# Single substitutions in a minibinder against a PARP-type domain-containing protein

The target was a PARP-type domain-containing protein from Lentisphaerota.

Target sequence (possibly a single domain): MKKGKSPKTVQEKACAKPECTKAAPVCDKESNLKKLAKSGKVESFVKKNKGNWDHQSWLVFCSEISVGGYEPIDFDKVGLMLEEQKAKFLGQI

Starting binder sequence: SPSLEEIILRKLIDENERIGDEMERRGSKKARQFRWIVKNAKEATNIETIKLIIAILDKILKAQ

Computed backbone of the complex, before any changes:
């Protein structure tokens, strides 16, 4: 197993998106992710589940998001949004 | 061993899979969404979760 540890990559690139050259579907995913973030659905899910959900609840949420007009979307990034909201939720308690 | 209810629900998932395949052949704009949700139902292990996902699939079909 190779362990090329370069732990320097904690910085977030805040580039504008002028380089969405031929990856139009990726731009749609980013737009829908932002729309989801503003909708309050992620926060509501976290509060409803009190910061703790299982994989089954995750599957239902993703299916609901798909119907709710957020497709296409990067569901790995939705998972990260949920973890961020979990941290906020637990910090408020 | 699976309960009778789970066996029935798994057969419903199979039927929705066939519907999704037909939607794909017809070029439905909802085919990709529908088939992805069928995959979620196949991945689910909890009967209540399967029921909820099947209800979501039914909603998509009724919206057509």
């Amino acid at each position: 197993m190779k362990k090329g540890k370069s732990p320097k990559t904690v910085q977030e690139k805040a580039c504008a998106k002028p380089e969405c050259t031929k990856a139009a579907p990726v731009c749609d995913k980013e737009s829908n992710l932002k729309k989801l973030a503003k909708s309050g659905k992620v926060e509501s899910f976290v509060k409803k589940n009190k910061g703790n959900w299982d994989h089954q609840s995750w599957l239902v949420f993703c299916s609901e998001i798909s119907v709710g007009g957020y497709e296409p979307i990067d569901f790995d990034k939705v998972g990260l949004m949920l973890e961020e909201q979990k941290a906020k939720f637990l910090g408020q308690i | 061993s699976p309960s009778l209810e789970e066996i029935i629900l798994r057969k419903l998932i199979d039927e929705n899979e066939r519907i999704g395949d037909e939607m794909e052949r017809r070029g439905s704009k909802k085919a990709r969404q529908f088939r992805w949700i069928v995959k979620n139902a196949k991945e689910a292990t909890n009967i209540e979760t399967i029921k909820l996902i099947i209800a979501i699939l039914d909603k998509i079909l009724k919206a057509q």

All structures and binding outcomes described here came from computation, not from experiment.

(1) Q33Y replaced Gln33 in helix 2 of the starting binder, which served as the initial baseline. The glutamine had rested against target Ser66 and formed a hydrogen bond to its backbone. Predicted affinity was lower, and the substitution was dropped. The mutant could not be placed reliably on the target, so its contacts were unknown, but a rigid aromatic ring may have been unable to reproduce the backbone bond.

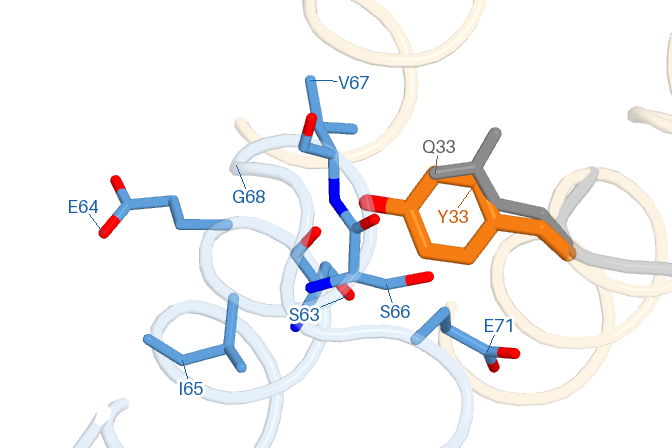
Q33Y overlaid on the baseline pose near target residues Ser63 to Gly68 and Glu71, with the old side chain in gray, the new one in orange and target residues in blue. Here and below, any dashes link polar atoms that lie close in one sampled model; the discussion ignores those that don't recur across predictions.

(2) Q33L exchanged the same glutamine, the partner of target Ser66, for a nonpolar residue of similar size. The modelled interface deteriorated, and Gln33 was retained. No dependable binding geometry emerged. Because leucine and tyrosine both fell short, loss of the hydrogen-bonding amide was a likelier cause than bulk alone.

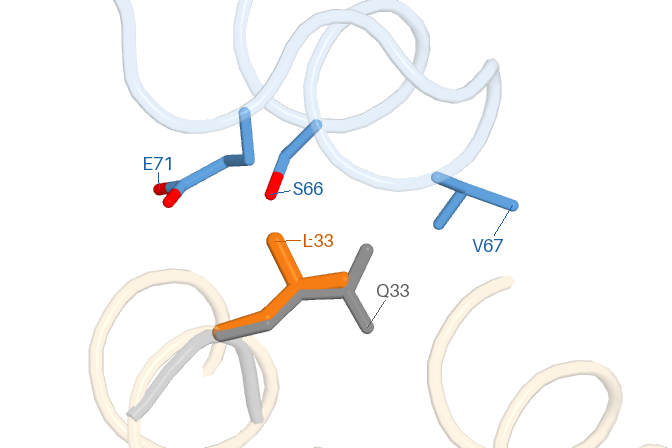
Q33L overlaid on the baseline pose, with target Ser66, Val67 and Glu71.

(3) I53L altered binder helix 3, where Ile53 had only grazed target Leu59, Val60 and Ser63. This mutant had lower predicted affinity and was set aside. Its position on the target was uncertain, and the marginal contacts of isoleucine did not explain the result. Moving the side-chain branch may have disturbed packing between the binder's own helices.

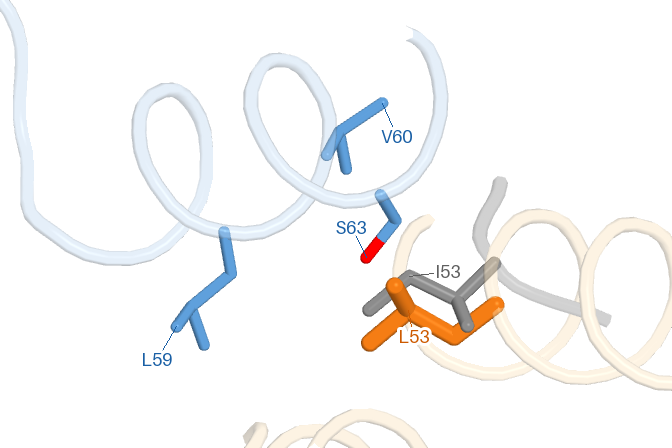
I53L beside target Leu59, Val60 and Ser63.

(4) L52K put a charged residue in binder helix 3 in place of Leu52, which had leaned against target Val60. Predicted affinity was much higher, and the mutant became the baseline. Lys52 still contacted Val60, while binder Asn46 lost its packing against target Gln56; neither observation accounted for so large a gain. One possibility was that the site was partly exposed, suiting a side chain whose methylene groups could cover the valine while its polar tip reached water.

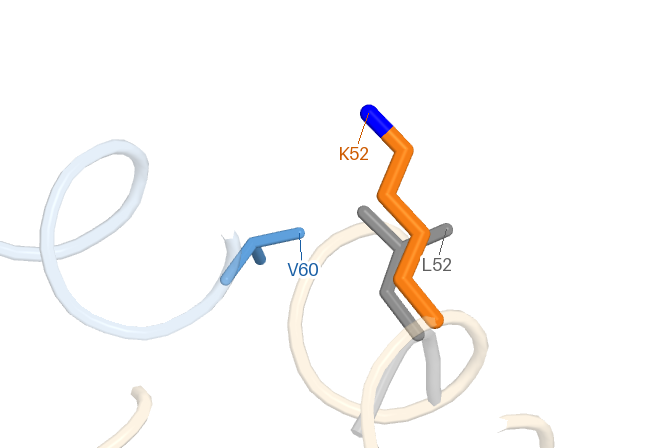
L52K next to target Val60.

(5) I37N introduced a small amide into binder helix 2, where Ile37 had sat against target Ser63. Relative to the L52K baseline, the modelled interface deteriorated, so isoleucine stayed. Asn37 kept the Ser63 contact and formed hydrogen bonds to target Ser63 and Ser66, but binder Gln33 lost its bond to Ser66. The new bonds probably did not repay that loss and the cost of stripping water from an amide.

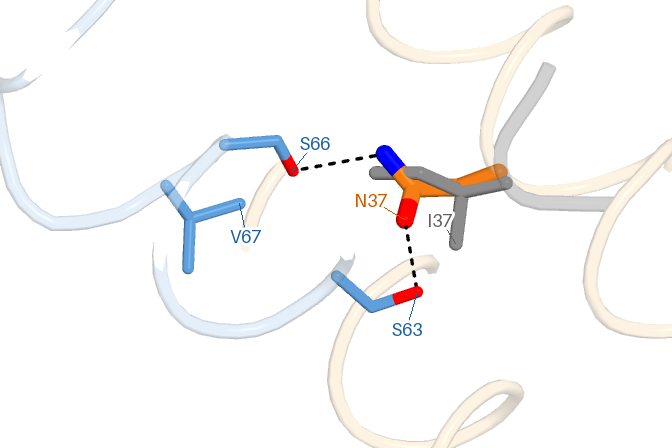
I37N with target Ser63, Ser66 and Val67.

(6) I37T replaced the same isoleucine, in contact with target Ser63, with a smaller residue that was also beta-branched. The result was a much lower predicted affinity, and the baseline stood. The complex could not be modelled with confidence. Branching alone appeared insufficient, suggesting that the size and nonpolar surface of isoleucine mattered.

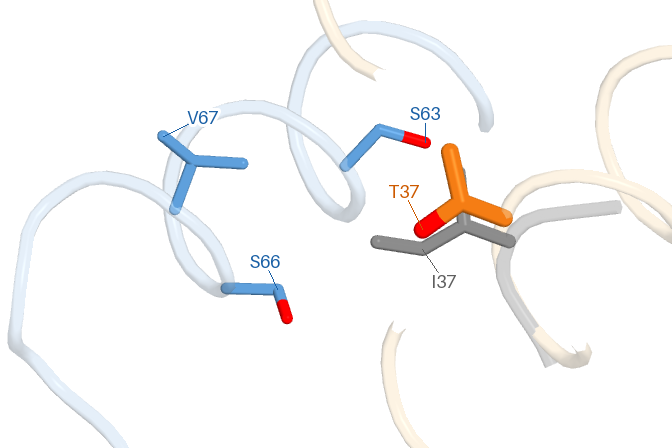
I37T with target Ser63, Ser66 and Val67.

(7) E43D shortened Glu43 of binder helix 2, which had formed a hydrogen bond to target His55 and lain against Leu59. Predicted affinity fell, and the substitution was not kept. Asp43 made only glancing contact with target Gln56 and Leu59, with no bond to His55. Since the charge was preserved, the likely deficit was the reach provided by one methylene group.

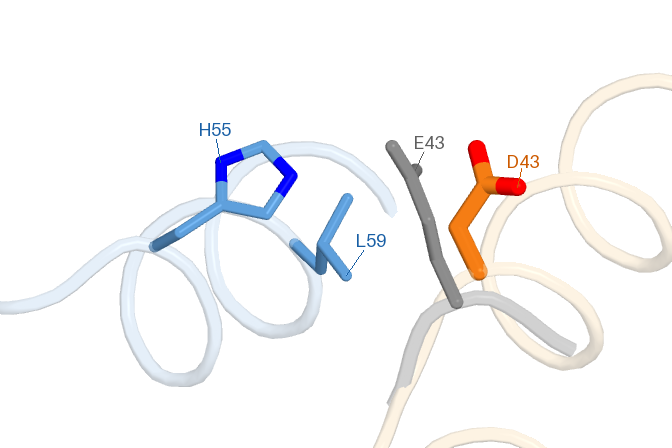
E43D near target His55 and Leu59.

(8) K39R exchanged one basic residue for another in binder helix 2, where Lys39 had made no persistent contact with the target. The modelled interface improved, making K39R+L52K the baseline. Arg39 had no stable target partner either, and binder Gln33 lost a contact with target Glu71. The contacts therefore offered no explanation, although an indirect effect on the binder helix was conceivable.

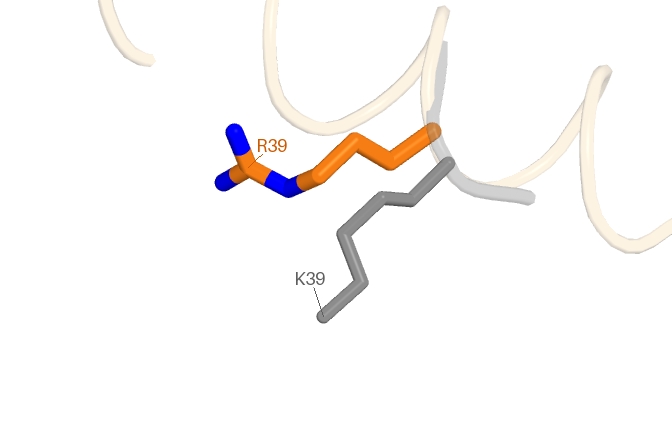
K39R, with no target residue near enough to be shown.

(9) E43T placed a short, neutral side chain at binder position 43, where glutamate had bonded to target His55 and touched both His55 and Leu59. Predicted affinity dropped sharply, and Glu43 remained. No reliable bound arrangement was obtained. Threonine lacked both the length and the carboxylate of glutamate, which might explain why it cost more than aspartate had.

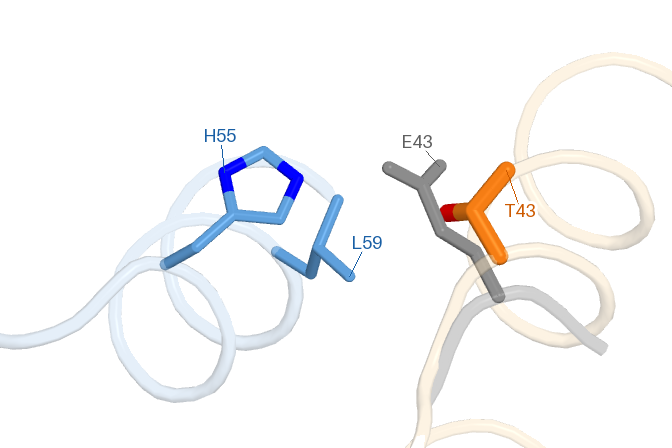
E43T near target His55 and Leu59.

(10) T45N changed the binder loop between helices 2 and 3, where Thr45 had made backbone and side-chain hydrogen bonds with target Gln56. Predicted affinity was essentially unchanged, and the baseline kept threonine. Asn45 preserved the backbone bond and rested against Gln56 without the other bond. This suggested that the side-chain bond was dispensable, or that the new packing offset its loss.

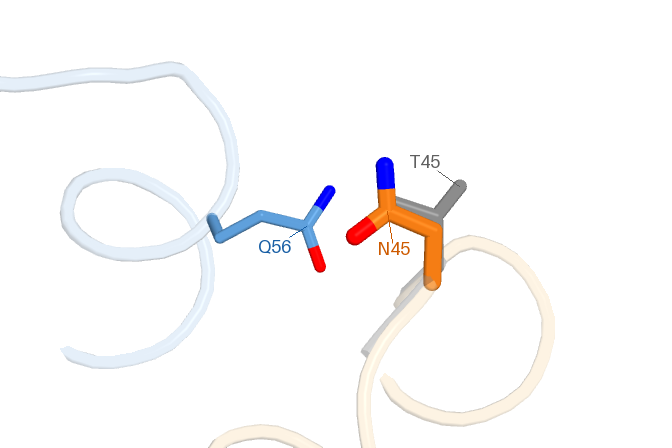
T45N beside target Gln56.

(11) E43K reversed the charge of binder Glu43, the hydrogen-bond partner of target His55 and a neighbor of Leu59. The modelled interface deteriorated, and the mutant was discarded. Lys43 still reached Leu59 but no longer engaged His55. Taken with the aspartate and threonine mutants, this implied that the position needed both length and a group able to accept a hydrogen bond.

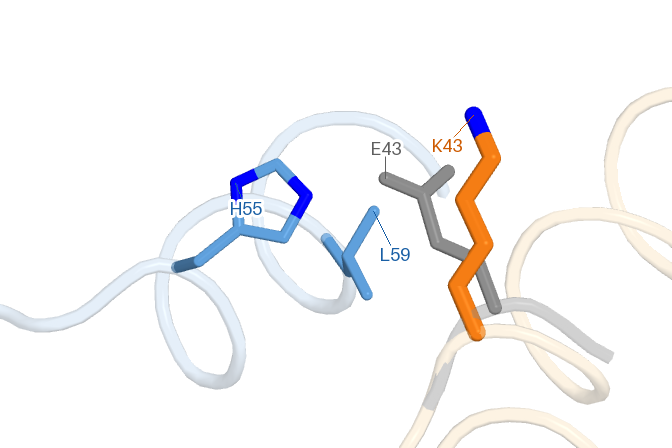
E43K near target His55 and Leu59.

(12) N46Q added a methylene group to binder loop residue Asn46, which in the baseline only brushed target Gln56. Predicted affinity was far lower, so asparagine was retained. The mutant had no well-defined placement on the target, and so faint an original contact could not explain the penalty. Asparagine adopts turn conformations that are less favorable for glutamine, and it may have been shaping the loop.

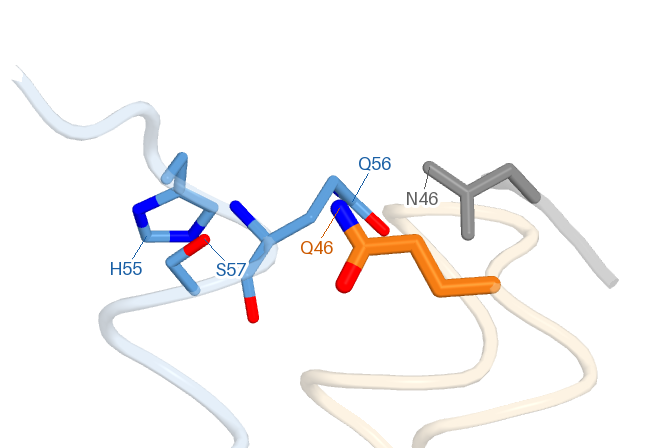
N46Q overlaid on the baseline pose, with target His55, Gln56 and Ser57.

(13) W36Y installed a smaller aromatic residue in binder helix 2, where Trp36 had covered target Cys62, Ser66 and Phe75. Predicted affinity rose, and W36Y+K39R+L52K became the baseline. Tyr36 kept the same partners. Binder Ile37 gained contact with target Ser66, and binder Ile53 with target Leu59, although a hydrogen bond from binder Gln33 to Ser66 was lost in this comparison. The smaller ring may have let both helices settle closer to the target.

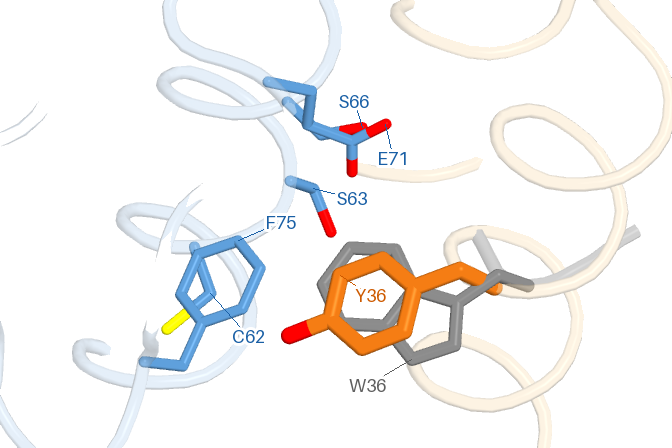
W36Y among target Cys62, Ser63, Ser66, Glu71 and Phe75.

(14) I37Q substituted a longer, polar side chain for binder Ile37, which now touched both Ser63 and Ser66 of the target. The modelled interface deteriorated markedly, leaving the baseline as it was. The binding geometry was unresolved. Asparagine, threonine and glutamine had all fared worse than isoleucine, pointing to a preference for nonpolar packing here even though the facing residues were serines.

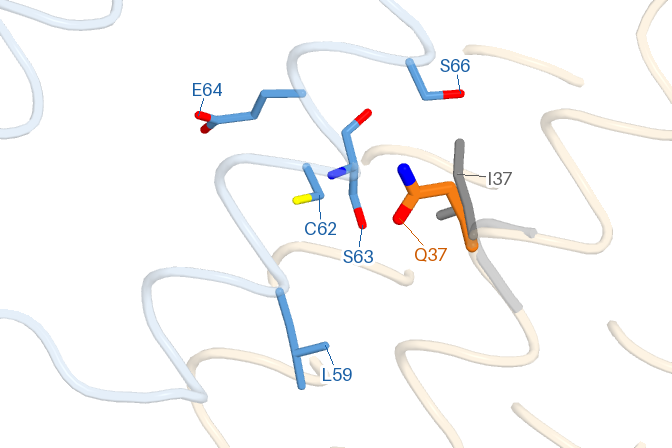
I37Q overlaid on the baseline pose, with target Leu59, Cys62, Ser63, Glu64 and Ser66.

(15) K52Q removed the charge from binder Lys52, which had lain alongside target Val60. There was no appreciable change in predicted affinity, and lysine was carried forward. Gln52 maintained the Val60 contact, while binder Asn46 gained packing and a backbone hydrogen bond with target Gln56. The advantage of lysine over leucine therefore seemed to come from a flexible, polar-tipped side chain, with no clear need for positive charge.

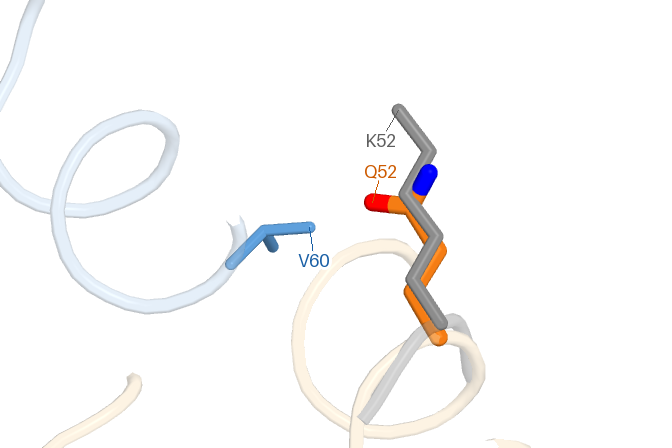
K52Q next to target Val60.

(16) Y36M replaced the ring of binder Tyr36, seated against target Cys62, Ser66 and Phe75, with a flexible thioether chain. A large fall in predicted affinity followed, and tyrosine was kept. Met36 contacted only Phe75, and the contacts of binder Ile37 with target Ser66 and of binder Ile53 with target Leu59 disappeared. A broad, flat ring, which tryptophan and tyrosine both supplied, was probably needed to span this patch.

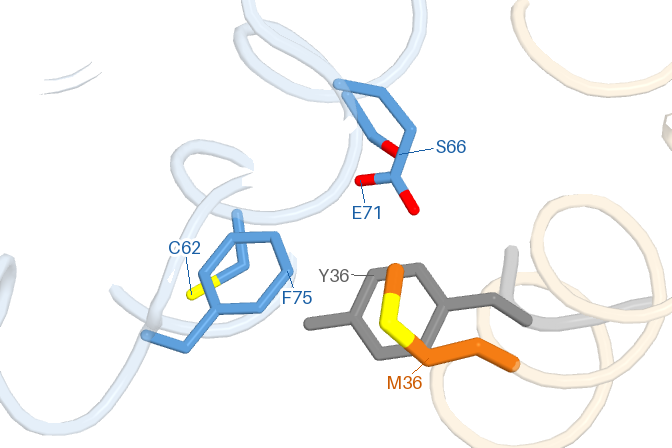
Y36M among target Cys62, Ser66, Glu71 and Phe75.

The best design overall was W36Y+K39R+L52K, which had a confidently modelled interface and much higher predicted affinity than the starting binder.

Final binder sequence: SPSLEEIILRKLIDENERIGDEMERRGSKKARQFRYIVRNAKEATNIETIKKIIAILDKILKAQ

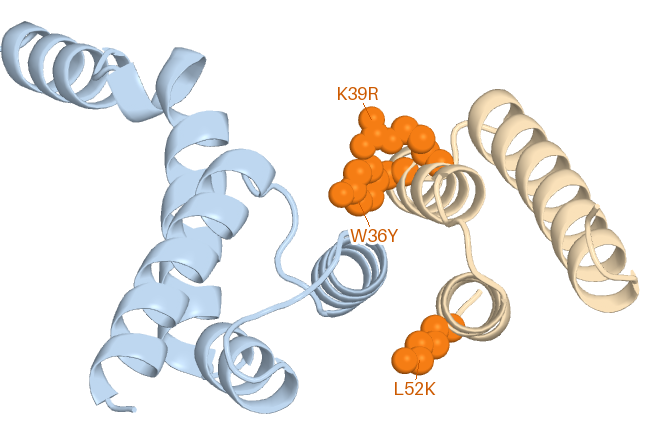
The whole final complex, with the target in pale blue, the binder in pale orange and the side chains changed by W36Y+K39R+L52K as orange spheres.

The predictions favored a binder that laid helices 2 and 3 along the target's helical surface from His55 to Val67. On binder helix 2, they favored an aromatic residue at position 36, preferably tyrosine, against target Cys62, Ser66 and Phe75; nonpolar isoleucine at 37 against Ser63 and Ser66; and glutamate at 43, long enough to bond to His55. Glutamine was preferred at 33, and the final model showed it bonded to the target Ser66 backbone, although its hydrogen bonding varied between comparisons. On binder helix 3, lysine or glutamine suited position 52 beside target Val60, and isoleucine suited 53 against Leu59 and Val60. Arginine was preferred at 39 despite having no steady partner. In the binder loop, threonine or asparagine at 45 preserved a backbone bond with target Gln56, and asparagine was preferred at 46.

Other binder residues also formed the final interface but were never varied: Asn40 met target Leu59 and Ser63, Thr49 met Gln56, Ile56 met Ser63, Glu64 and Val67, and Ile60 met Val67. The predictions disfavored polar residues at binder position 37, a shorter or positive side chain at 43, loss of the ring at 36, leucine or tyrosine at 33, and even the conservative substitutions N46Q and I53L.